# Reading an Antibody Interface on a Porin Family Protein, One Change at a Time

The target is a porin family protein from a Betaproteobacteria bacterium, and the sequence shown may be only one domain of it. Porins are best known as barrel-shaped channels in bacterial outer membranes.

Target sequence: MKKWLVAASLVSLCSFAQAESGVFLGLSMQLGGNISARDIGLTAKVVSSNREDRAVLGGGINVYPFGSGPTRVGLDVGAGYQGSRFGAMVGYDLLLGRPTLNAGYVNTSNR

The binder is an antibody Fv. HC marks its heavy chain and LC its light chain; residues without those tags belong to the target. Numbering runs sequentially along each chain as shown.

Starting design: VH: EVQLQQSGPELVKPGASVKMSCKASGYTFLLWSMHWVKQKPGQGLEWIGYINPYNGDTKYNEKFKGKATLTSDKSSSTAYMELSSLASEDSAVYYCARSVALHIIRYWGQGTLVTVSA VL: NIMMTQSPSSLAVSAGEKVTMSCKSSQSLYYELTNMDALAWYQQKPGQSPKLLIYWVDERDSGVPDRFTGSGSGTDFTLTISSVQAEDLAVYYCHQYLDDPTFGGGTKLEIK

The two are predicted to dock like this:
């Protein structure tokens, strides 16, 4: 049995305990210092619901490729709100050690 | 705001044990490991170990195994360190400290001075 | 354990001067997951607890003045204070967090 098939099956079995999840794609900004291009980046997160007009929890990967120096990678967790197709989240990057603000597209469903 | 309040100074005799406390406030105690660090007067910093307050797991610097014992109390949000078989080289300031990312230490207590004197 | 070696052990400068201090690790501090080196700098003023200045080599913690900058990679790292102020009197420690934490021996900065 392929491991990802088992993982997908376990996620399906837990679907009642986890609301239908959504995908949050957008921009992330690190807080706690002077803001520069270095602190603005991209994020991809899984959120606790794909419903419109809903408070959500989420987590995912942040990538900060702009500015000088190497591309930085972080792991973000947070909470936010999503409307029709867009959402905003506040988070904390568990690897980079800074709070974040995030705005992005969410693959919401209103049915 | 995050605060780590340590117990007061200790004057102890060689061979005795001492147990000091570190009371945490301003954050969810169970979510973050607590580190302990030794600093002898006029010297550098030496990592002792950490405790995960959620499950009680500990990791120690090999140098301090058998010397230090780390515990915590979930209900009071307090971490403890006990030092056994005290000797003059154990005279130091001992800090508790909390990480903010995997291994980055940002918040420090005020330190507990331990003086071992005959 | 990863050994951390700091130099010089002490130095004295006049206010307004530029200061650099060195930290070397016994092995690379590169952390693949973040694509950065796991190196921090702490300031300890007399009678006080250590204070985090810089982490991930060059990221200033909140409230740390711009005159403090970090640089380096791999095994060689530098803390620079561009214009030293009287309040910068302290011992500065480097610290690695790639593995079990270890600290350098410190660099004592005095202001003439």
């Amino acid at each position: 049995m392929k491991k990802w098939l088992v993982a997908a099956s376990l996620v399906s079995l837990c679907s009642f305990a986890q609301a239908e999840s959504g995908v949050f794609l957008g921009l992330s900004m690190q807080l706690g210092g002077n803001i520069s291009a270095r602190d603005i980046g991209l994020t991809a997160k899984v959120v606790s619901s794909n419903r419109e007009d809903r408070a959500v929890l989420g987590g995912g990967i942040n990538v900060y490729p702009f500015g000088s120096g190497p591309t930085r990678v972080g792991l973000d967790v947070g909470a936010g709100y999503q409307g029709s197709r867009f959402g905003a989240m506040v988070g904390y990057d568990l690897l980079l050690g800074r709070p974040t603000l995030n705005a992005g597209y969410v693959n919401t469903s209103n049915r | 705001e995050v605060q780590l309040q340590q117990s007061g100074p200790e004057l102890v005799k060689p061979g005795a044990s001492v147990k000091m406390s570190c009371k945490a406030s301003g954050y969810t105690f169970l979510l973050w490991s607590m580190h302990w660090v030794k600093q002898k007067p006029g010297q550098g910093l030496e990592w002792i170990g950490y405790i995960n307050p959620y499950n009680g797991d500990t990791k120690y610097n090999e140098k301090f195994k058998g010397k230090a014992t780390l515990t915590s109390d979930k209900s009071s949000s307090t971490a403890y360190m006990e030092l056994s078989s005290l000797a003059s080289e154990d005279s130091a300031v001992y800090y508790c400290a909390r990480s903010v990312a995997l291994h980055i230490i940002r918040y420090w207590g005020q330190g507990t001075l331990v003086t071992v004197s005959a | 354990n990863i050994m951390m070696t700091q130099s010089p052990s002490s130095l004295a400068v006049s206010a307004g001067e530029k200061v650099t201090m060195s930290c070397k690790s016994s092995q690379s501090l590169y952390y693949e997951l973040t694509n950065m080196d796991a190196l921090a700098w702490y300031q300890q003023k007399p009678g006080q607890s250590p204070k985090l200045l810089i982490y991930w080599v060059d990221e200033r913690d909140s409230g740390v003045p711009d005159r403090f900058t970090g640089s380096g990679s791999g095994t060689d790292f530098t803390l620079t204070i561009s214009s030293v102020q009287a309040e910068d009197l302290a011992v500065y420690y480097c610290h690695q967090y790639l593995d079990d934490p270890t600290f350098g021996g410190g660099t004592k900065l005095e202001i003439k």

How does this design sit? Its modelled footprint centers on a strand and loop running from the target's Pro70 to Val73 and another from Tyr92 to Arg98, with Arg38 nearby. HC Trp32 stacks against Tyr92, the backbone of HC Val100 hydrogen-bonds to Tyr92, and HC Ala101 and HC Leu102 rest on Leu95. The side chain of HC Arg106 hydrogen-bonds to the backbone of Gly97.

The light chain does much of the rest. LC Thr34 pairs backbone to backbone with Val73 and touches Leu95 and Leu96. The side chain of LC Asn35 hydrogen-bonds to the backbone of Thr71, and LC Met36 lies on Arg72 and Leu96. LC Trp56 covers both leucines. LC Asp58 and LC Glu59 face the target's arginines, though LC Glu59 also lies near the like-charged Asp39.

Structures and verdicts alike are computed, not measured: each call on binding is a prediction read from a modelled interface. Whether any of these designs really binds is unknown.

## LC asparagine 35 to isoleucine

Problem: Compare this mutant with the starting design. Which is predicted to bind the target more tightly?

Solution: The starting design does, by a plain margin, so it stays in place. LC Asn35 sits in CDR-L1, where its side chain hydrogen-bonds to the backbone of Thr71. The model gives no reliable placement for the isoleucine. A likely reason for the loss is that isoleucine's side chain is purely greasy and cannot replace that hydrogen bond.

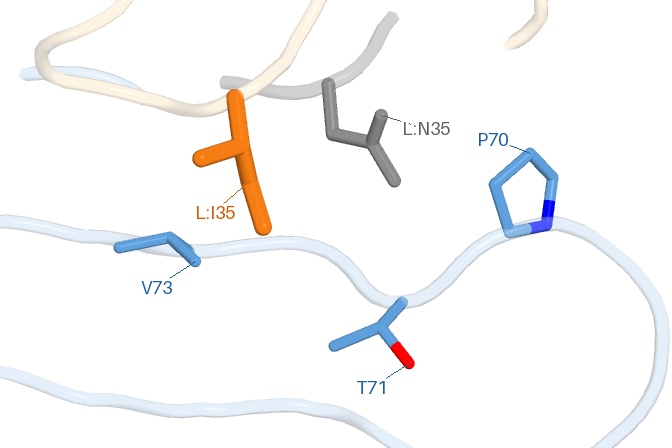
Light-chain asparagine 35 to isoleucine, with the old side chain gray, the new one orange and the target's Pro70, Thr71 and Val73 blue. The close-ups each come from a single predicted structure, whose polar contacts are dashed; a bond that most other predictions lack is treated as absent in the text.

## LC threonine 34 to glutamate, with LC tyrosine 55 to arginine

Problem: Is this double mutant worth synthesizing if the goal is tighter binding?

Solution: No, it is predicted to bind worse, and the starting design is kept. LC Thr34, in CDR-L1, pairs with Val73 through its backbone and touches Leu95 and Leu96. LC Tyr55, a framework residue, makes only light contact with Leu96, Gly97 and Arg98. Neither new side chain is placed dependably. Glutamate is larger than threonine and may crowd its spot, but the two changes came together, so the blame cannot be divided.

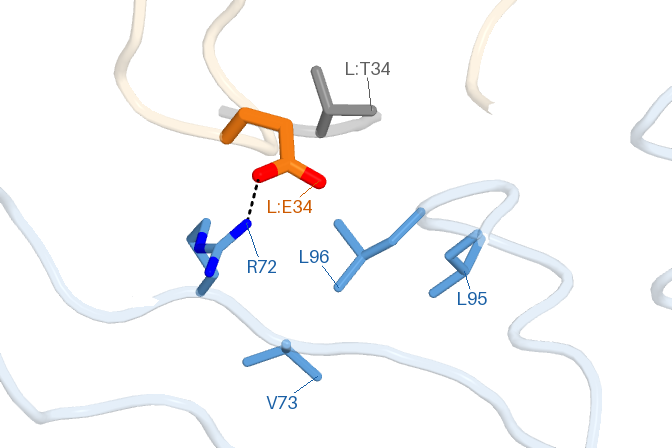
Light-chain threonine 34 to glutamate, beside the target's Arg72, Val73, Leu95 and Leu96.

## HC leucine 102 to valine, with LC asparagine 35 to tyrosine

Problem: Is this pair of changes neutral as far as binding goes?

Solution: No, it is predicted to be detrimental, and the starting design remains the best design so far. HC Leu102, in CDR-H3, rests on Leu95; LC Asn35 holds the backbone of Thr71. The mutant's contacts cannot be read with confidence at either position. Valine is smaller than leucine and may cover Leu95 less well, but this mutant alone cannot show which change does the harm.

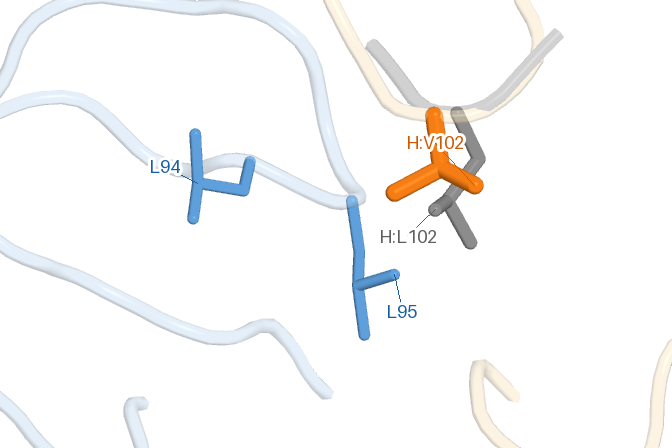
Heavy-chain leucine 102 to valine, laid onto the earlier design's pose, with the target's Leu94 and Leu95.

## LC asparagine 35 to tyrosine

Problem: Suppose I claim that this change, made alone, would impair recognition of the target. True?

Solution: True; recognition is predicted to be impaired, and the starting design stays. So tyrosine at LC 35 is harmful without any help from HC 102, whose own share remains open. No trustworthy position emerges for the new ring. Tyrosine does carry a polar group, but it is far bulkier than asparagine, so it probably cannot take over the small side chain's role at Thr71.

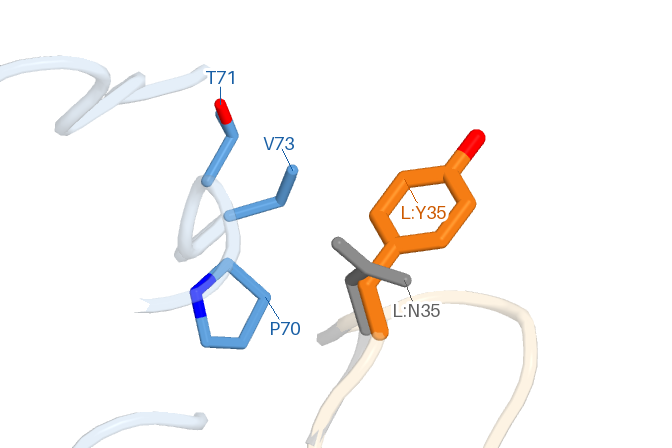
Light-chain asparagine 35 to tyrosine, laid onto the earlier design's pose, with the target's Pro70, Thr71 and Val73.

## HC valine 100 to isoleucine

Problem: Would this mutant be preferred over the best design so far for engaging the target?

Solution: Yes, it is predicted to bind far better, and HC Ile100 is carried forward. The position lies in CDR-H3, and its backbone hydrogen bond to Tyr92 survives the change. Yet two neighbors lose ground: HC Leu102 no longer rests on Leu95, and HC Arg106 gives up its bond to Gly97. Isoleucine offers slightly more greasy surface than valine, which may help, but the listed contacts do not explain so large a gain.

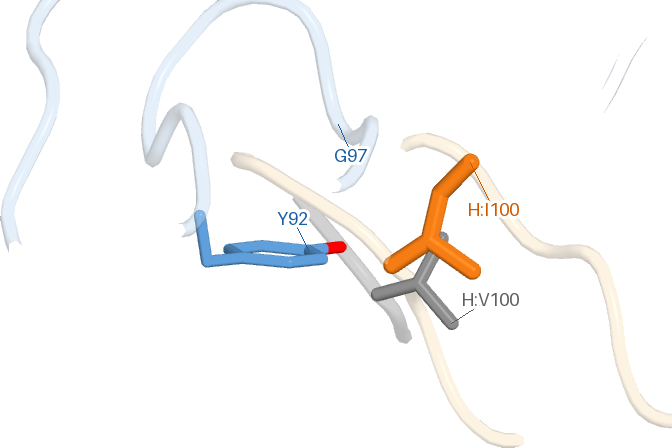
Heavy-chain valine 100 to isoleucine, with the target's Tyr92 and Gly97.

## LC tyrosine 55 to glutamate, with LC tyrosine 97 to tryptophan

Problem: Compare this double mutant with the best design so far. Which is predicted to bind more tightly?

Solution: The best design so far, by a large margin, so it stands. LC Tyr55 lightly touches Leu96, Gly97 and Arg98, while LC Tyr97, in CDR-L3, has no lasting contact with the target. Where the replacements settle is unclear. A negative charge near Arg98 might sound attractive, but it does not rescue this pair. Losing the aromatic ring at LC 55 may matter, though the changes are not separated.

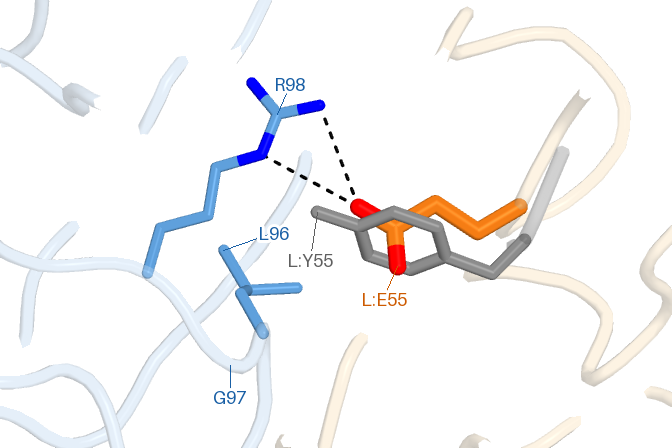
Light-chain tyrosine 55 to glutamate, with the target's Leu96, Gly97 and Arg98.

## LC tyrosine 31 to phenylalanine, with LC asparagine 35 to tyrosine

Problem: Is this double mutant worth synthesizing for tighter binding?

Solution: No, it is expected to bind far worse, and the best design so far is unchanged. Both positions are in CDR-L1: LC Tyr31 lies against Lys2, and LC Asn35 again bonds to the backbone of Thr71. The model is unsure of both new side chains. Tyrosine at LC 35 was already predicted to be harmful alone in the starting design, probably because of its bulk; what phenylalanine adds is unknown.

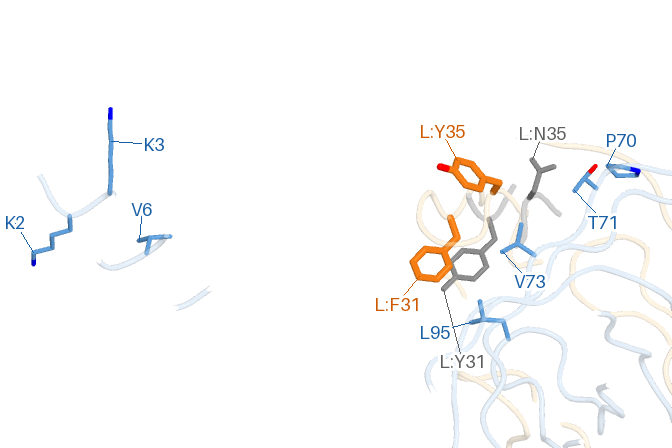
Light-chain asparagine 35 to tyrosine and tyrosine 31 to phenylalanine, with the target's Lys2, Lys3, Val6, Pro70, Thr71, Val73 and Leu95.

## LC threonine 34 to phenylalanine, with LC aspartate 58 to glutamine

Problem: Is this pair of changes neutral for binding?

Solution: No, it is predicted to be strongly detrimental, and nothing is carried forward. LC Thr34 keeps its backbone pairing with Val73 and its touch on the two leucines in the best design so far, while LC Asp58, in CDR-L2, forms a salt bridge with Arg38. The mutant's own contacts are too uncertain to interpret. Glutamine has no charge and cannot keep that salt bridge, a possible cost, but phenylalanine changes at the same time.

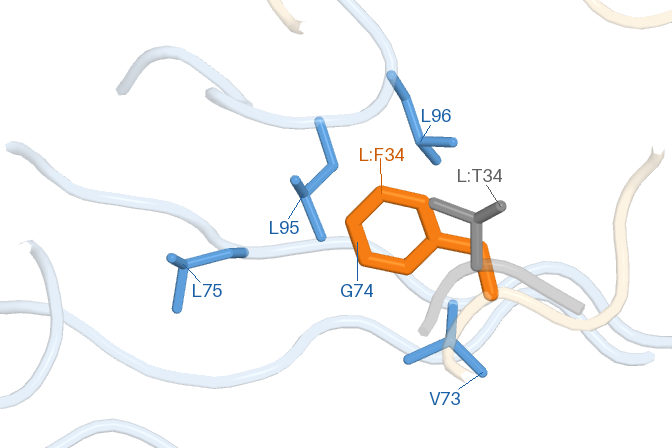
Light-chain threonine 34 to phenylalanine, laid onto the earlier design's pose, with the target's Val73, Gly74, Leu75, Leu95 and Leu96.

## LC threonine 34 to phenylalanine

Problem: Now the claim is that phenylalanine at LC 34, by itself, would impair recognition of the target. True?

Solution: True, and the predicted loss is again large; the best design so far holds. This change is therefore enough to do heavy damage without touching LC Asp58. The ring has no dependable modelled position. One might expect an aromatic to enjoy Leu95 and Leu96, but phenylalanine is much larger than threonine and probably does not fit where the backbone pairs with Val73.

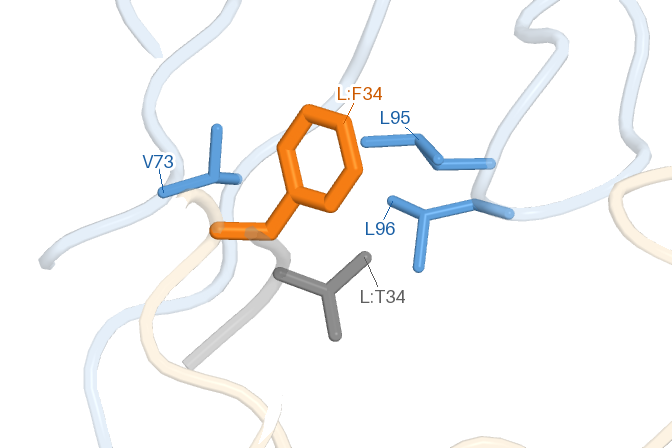
Light-chain threonine 34 to phenylalanine, with the target's Val73, Leu95 and Leu96.

## LC leucine 33 to lysine, with LC aspartate 58 to threonine

Problem: Would this double mutant be preferred over the best design so far?

Solution: No, the best design so far is predicted to bind far better, and it stays. LC Leu33, in CDR-L1, leaves its greasy contact with Val6; as lysine it only grazes Val73 and Leu95. LC Asp58 trades its salt bridge with Arg38 for a faint touch. LC Tyr55 gains a hydrogen bond to Arg98, which does not make up the difference. Losing the charge pairing is a plausible cost, but its share cannot be isolated.

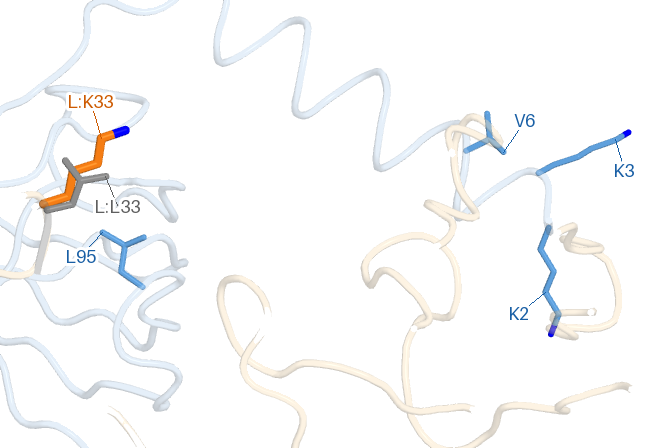
Light-chain leucine 33 to lysine, with the target's Lys2, Lys3, Val6 and Leu95.

## LC glutamate 59 to aspartate, with LC aspartate 99 to lysine

Problem: Compare this double mutant with the best design so far. Which is predicted to bind more tightly?

Solution: The double mutant, by a plain margin, so LC Asp59 and LC Lys99 are carried forward. In CDR-L2, LC Glu59 bridges Arg38, Arg72 and Arg98 but lies near Asp39; the shorter aspartate keeps only the bridge to Arg98. In CDR-L3, LC Asp99 gives up a faint touch on Lys2. LC Trp56 gains contact with Leu95, while LC Leu33 loses Val6. Relief from the like charge at Asp39 may help, but neither change can claim the gain.

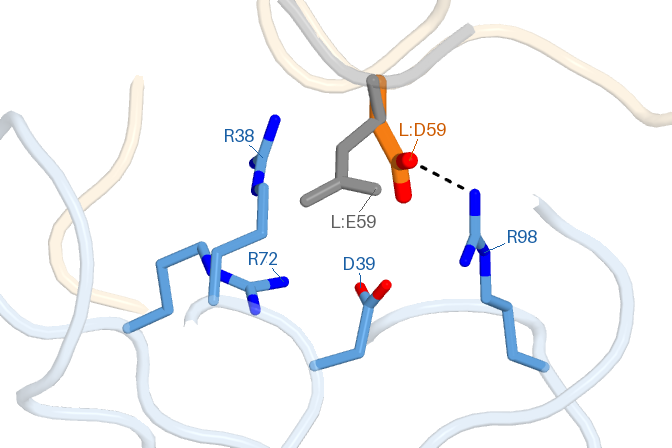
Light-chain glutamate 59 to aspartate, with the target's Arg38, Asp39, Arg72 and Arg98.

## LC threonine 34 to tyrosine, with LC asparagine 35 to glutamine

Problem: Is this double mutant worth synthesizing for tighter binding?

Solution: No, it is predicted to bind far worse, and the best design so far is retained. The two neighbors supply the backbone pairing with Val73 and the side-chain bond to Thr71. Their replacements have no clear modelled contacts. Glutamine keeps asparagine's chemistry but is longer, and tyrosine is much larger than threonine, so crowding is a reasonable inference for the pair.

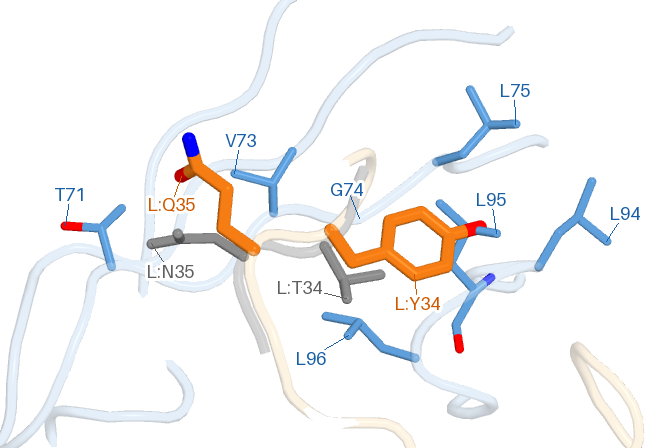
Light-chain threonine 34 to tyrosine and asparagine 35 to glutamine, laid onto the earlier design's pose, with the target's Thr71, Val73, Gly74, Leu75, Leu94, Leu95 and Leu96.

## LC tyrosine 55 to valine, with LC serine 62 to aspartate

Problem: Is this pair of changes neutral as far as binding goes?

Solution: No, it is predicted to be detrimental, and the best design so far stays. LC Val55 loses the light contacts that tyrosine makes with Leu96, Gly97 and Arg98. Meanwhile LC Asp62, in CDR-L2, gains a backbone pairing with Gly32, and LC Asp66 picks up a hydrogen bond to Asn34. More contacts, then, do not guarantee a better prediction. The missing aromatic ring may outweigh them, though the pair was not split.

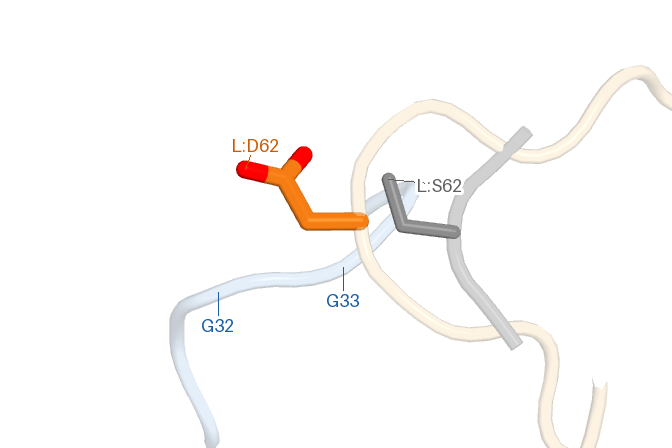
Light-chain serine 62 to aspartate, with the target's Gly32 and Gly33.

## HC isoleucine 105 to leucine, with LC methionine 36 to leucine

Problem: Suppose I claim that these two changes would impair recognition of the target. True?

Solution: Not true; recognition is predicted to improve plainly, and both leucines are carried forward. HC 105, in CDR-H3, has no steady target contact before or after. LC 36, in CDR-L1, keeps its place on Arg72 but loses Leu96. All these side chains are greasy and similar in size, so the changes are gentle, but the contacts do not explain the gain or say which leucine brings it.

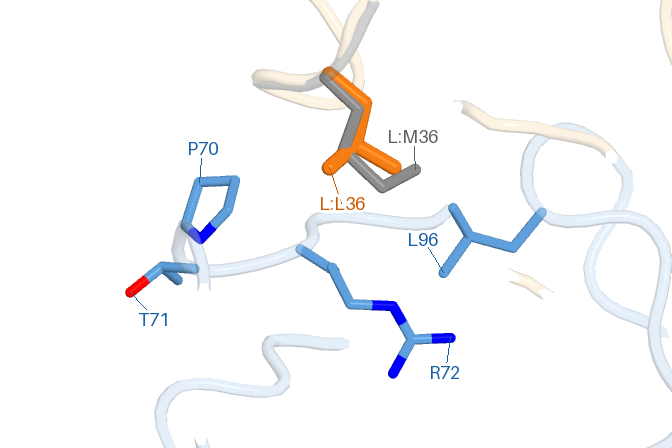
Light-chain methionine 36 to leucine, with the target's Pro70, Thr71, Arg72 and Leu96.

## The overall best design

The last mutant is the overall best, predicted to bind far better than the starting design. It carries HC Ile100, HC Leu105, LC Leu36, LC Asp59 and LC Lys99.

Final design: VH: EVQLQQSGPELVKPGASVKMSCKASGYTFLLWSMHWVKQKPGQGLEWIGYINPYNGDTKYNEKFKGKATLTSDKSSSTAYMELSSLASEDSAVYYCARSIALHILRYWGQGTLVTVSA VL: NIMMTQSPSSLAVSAGEKVTMSCKSSQSLYYELTNLDALAWYQQKPGQSPKLLIYWVDDRDSGVPDRFTGSGSGTDFTLTISSVQAEDLAVYYCHQYLKDPTFGGGTKLEIK

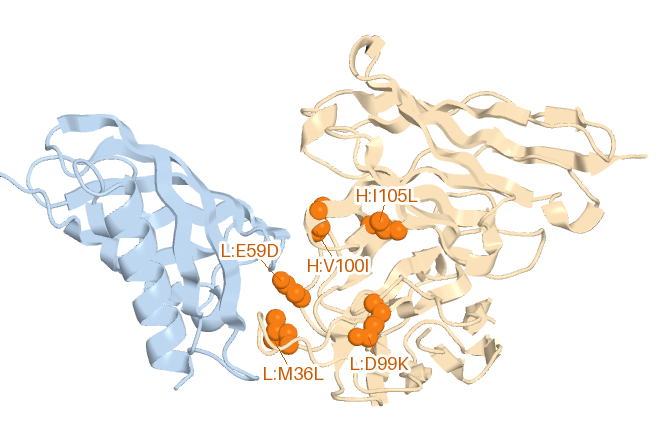
The whole final complex, with the target pale blue, the binder pale orange and the side chains that differ from the start shown as orange spheres.

## What this target wants from a binder

The predictions favor a small residue at LC 34, where threonine pairs with Val73 beside Leu95 and Leu96. Glutamate, phenylalanine and tyrosine all accompany losses there, and phenylalanine does so alone. Next door, they favor asparagine at LC 35, bonding to the backbone of Thr71. Isoleucine and tyrosine each fail alone; glutamine fails only in company, so its own effect is less certain.

The target's arginines call for acids. LC Asp58 pairs with Arg38, and both uncharged replacements appear in losing pairs. LC Asp59 meets Arg72 and Arg98 in the final model; its arrival coincides with a gain shared with LC Lys99. An aromatic at LC 55 also looks worth keeping: tyrosine lies on Arg98, and arginine, glutamate and valine all lose, though never tested alone.

On the heavy chain, isoleucine at HC 100 has the clearest support, having been tried alone, while its backbone holds Tyr92. HC Trp32 on Tyr92, HC Ala101 on Leu95 and LC Trp56 across Leu95 and Leu96 complete the greasy side of the interface, but none of them was varied, so their importance is inferred from contacts only. Leucines at HC 105 and LC 36 are favored as a pair.

What to avoid, then, is bulk at LC 34 and LC 35, and, more tentatively, loss of the acid at LC 58 or the ring at LC 55.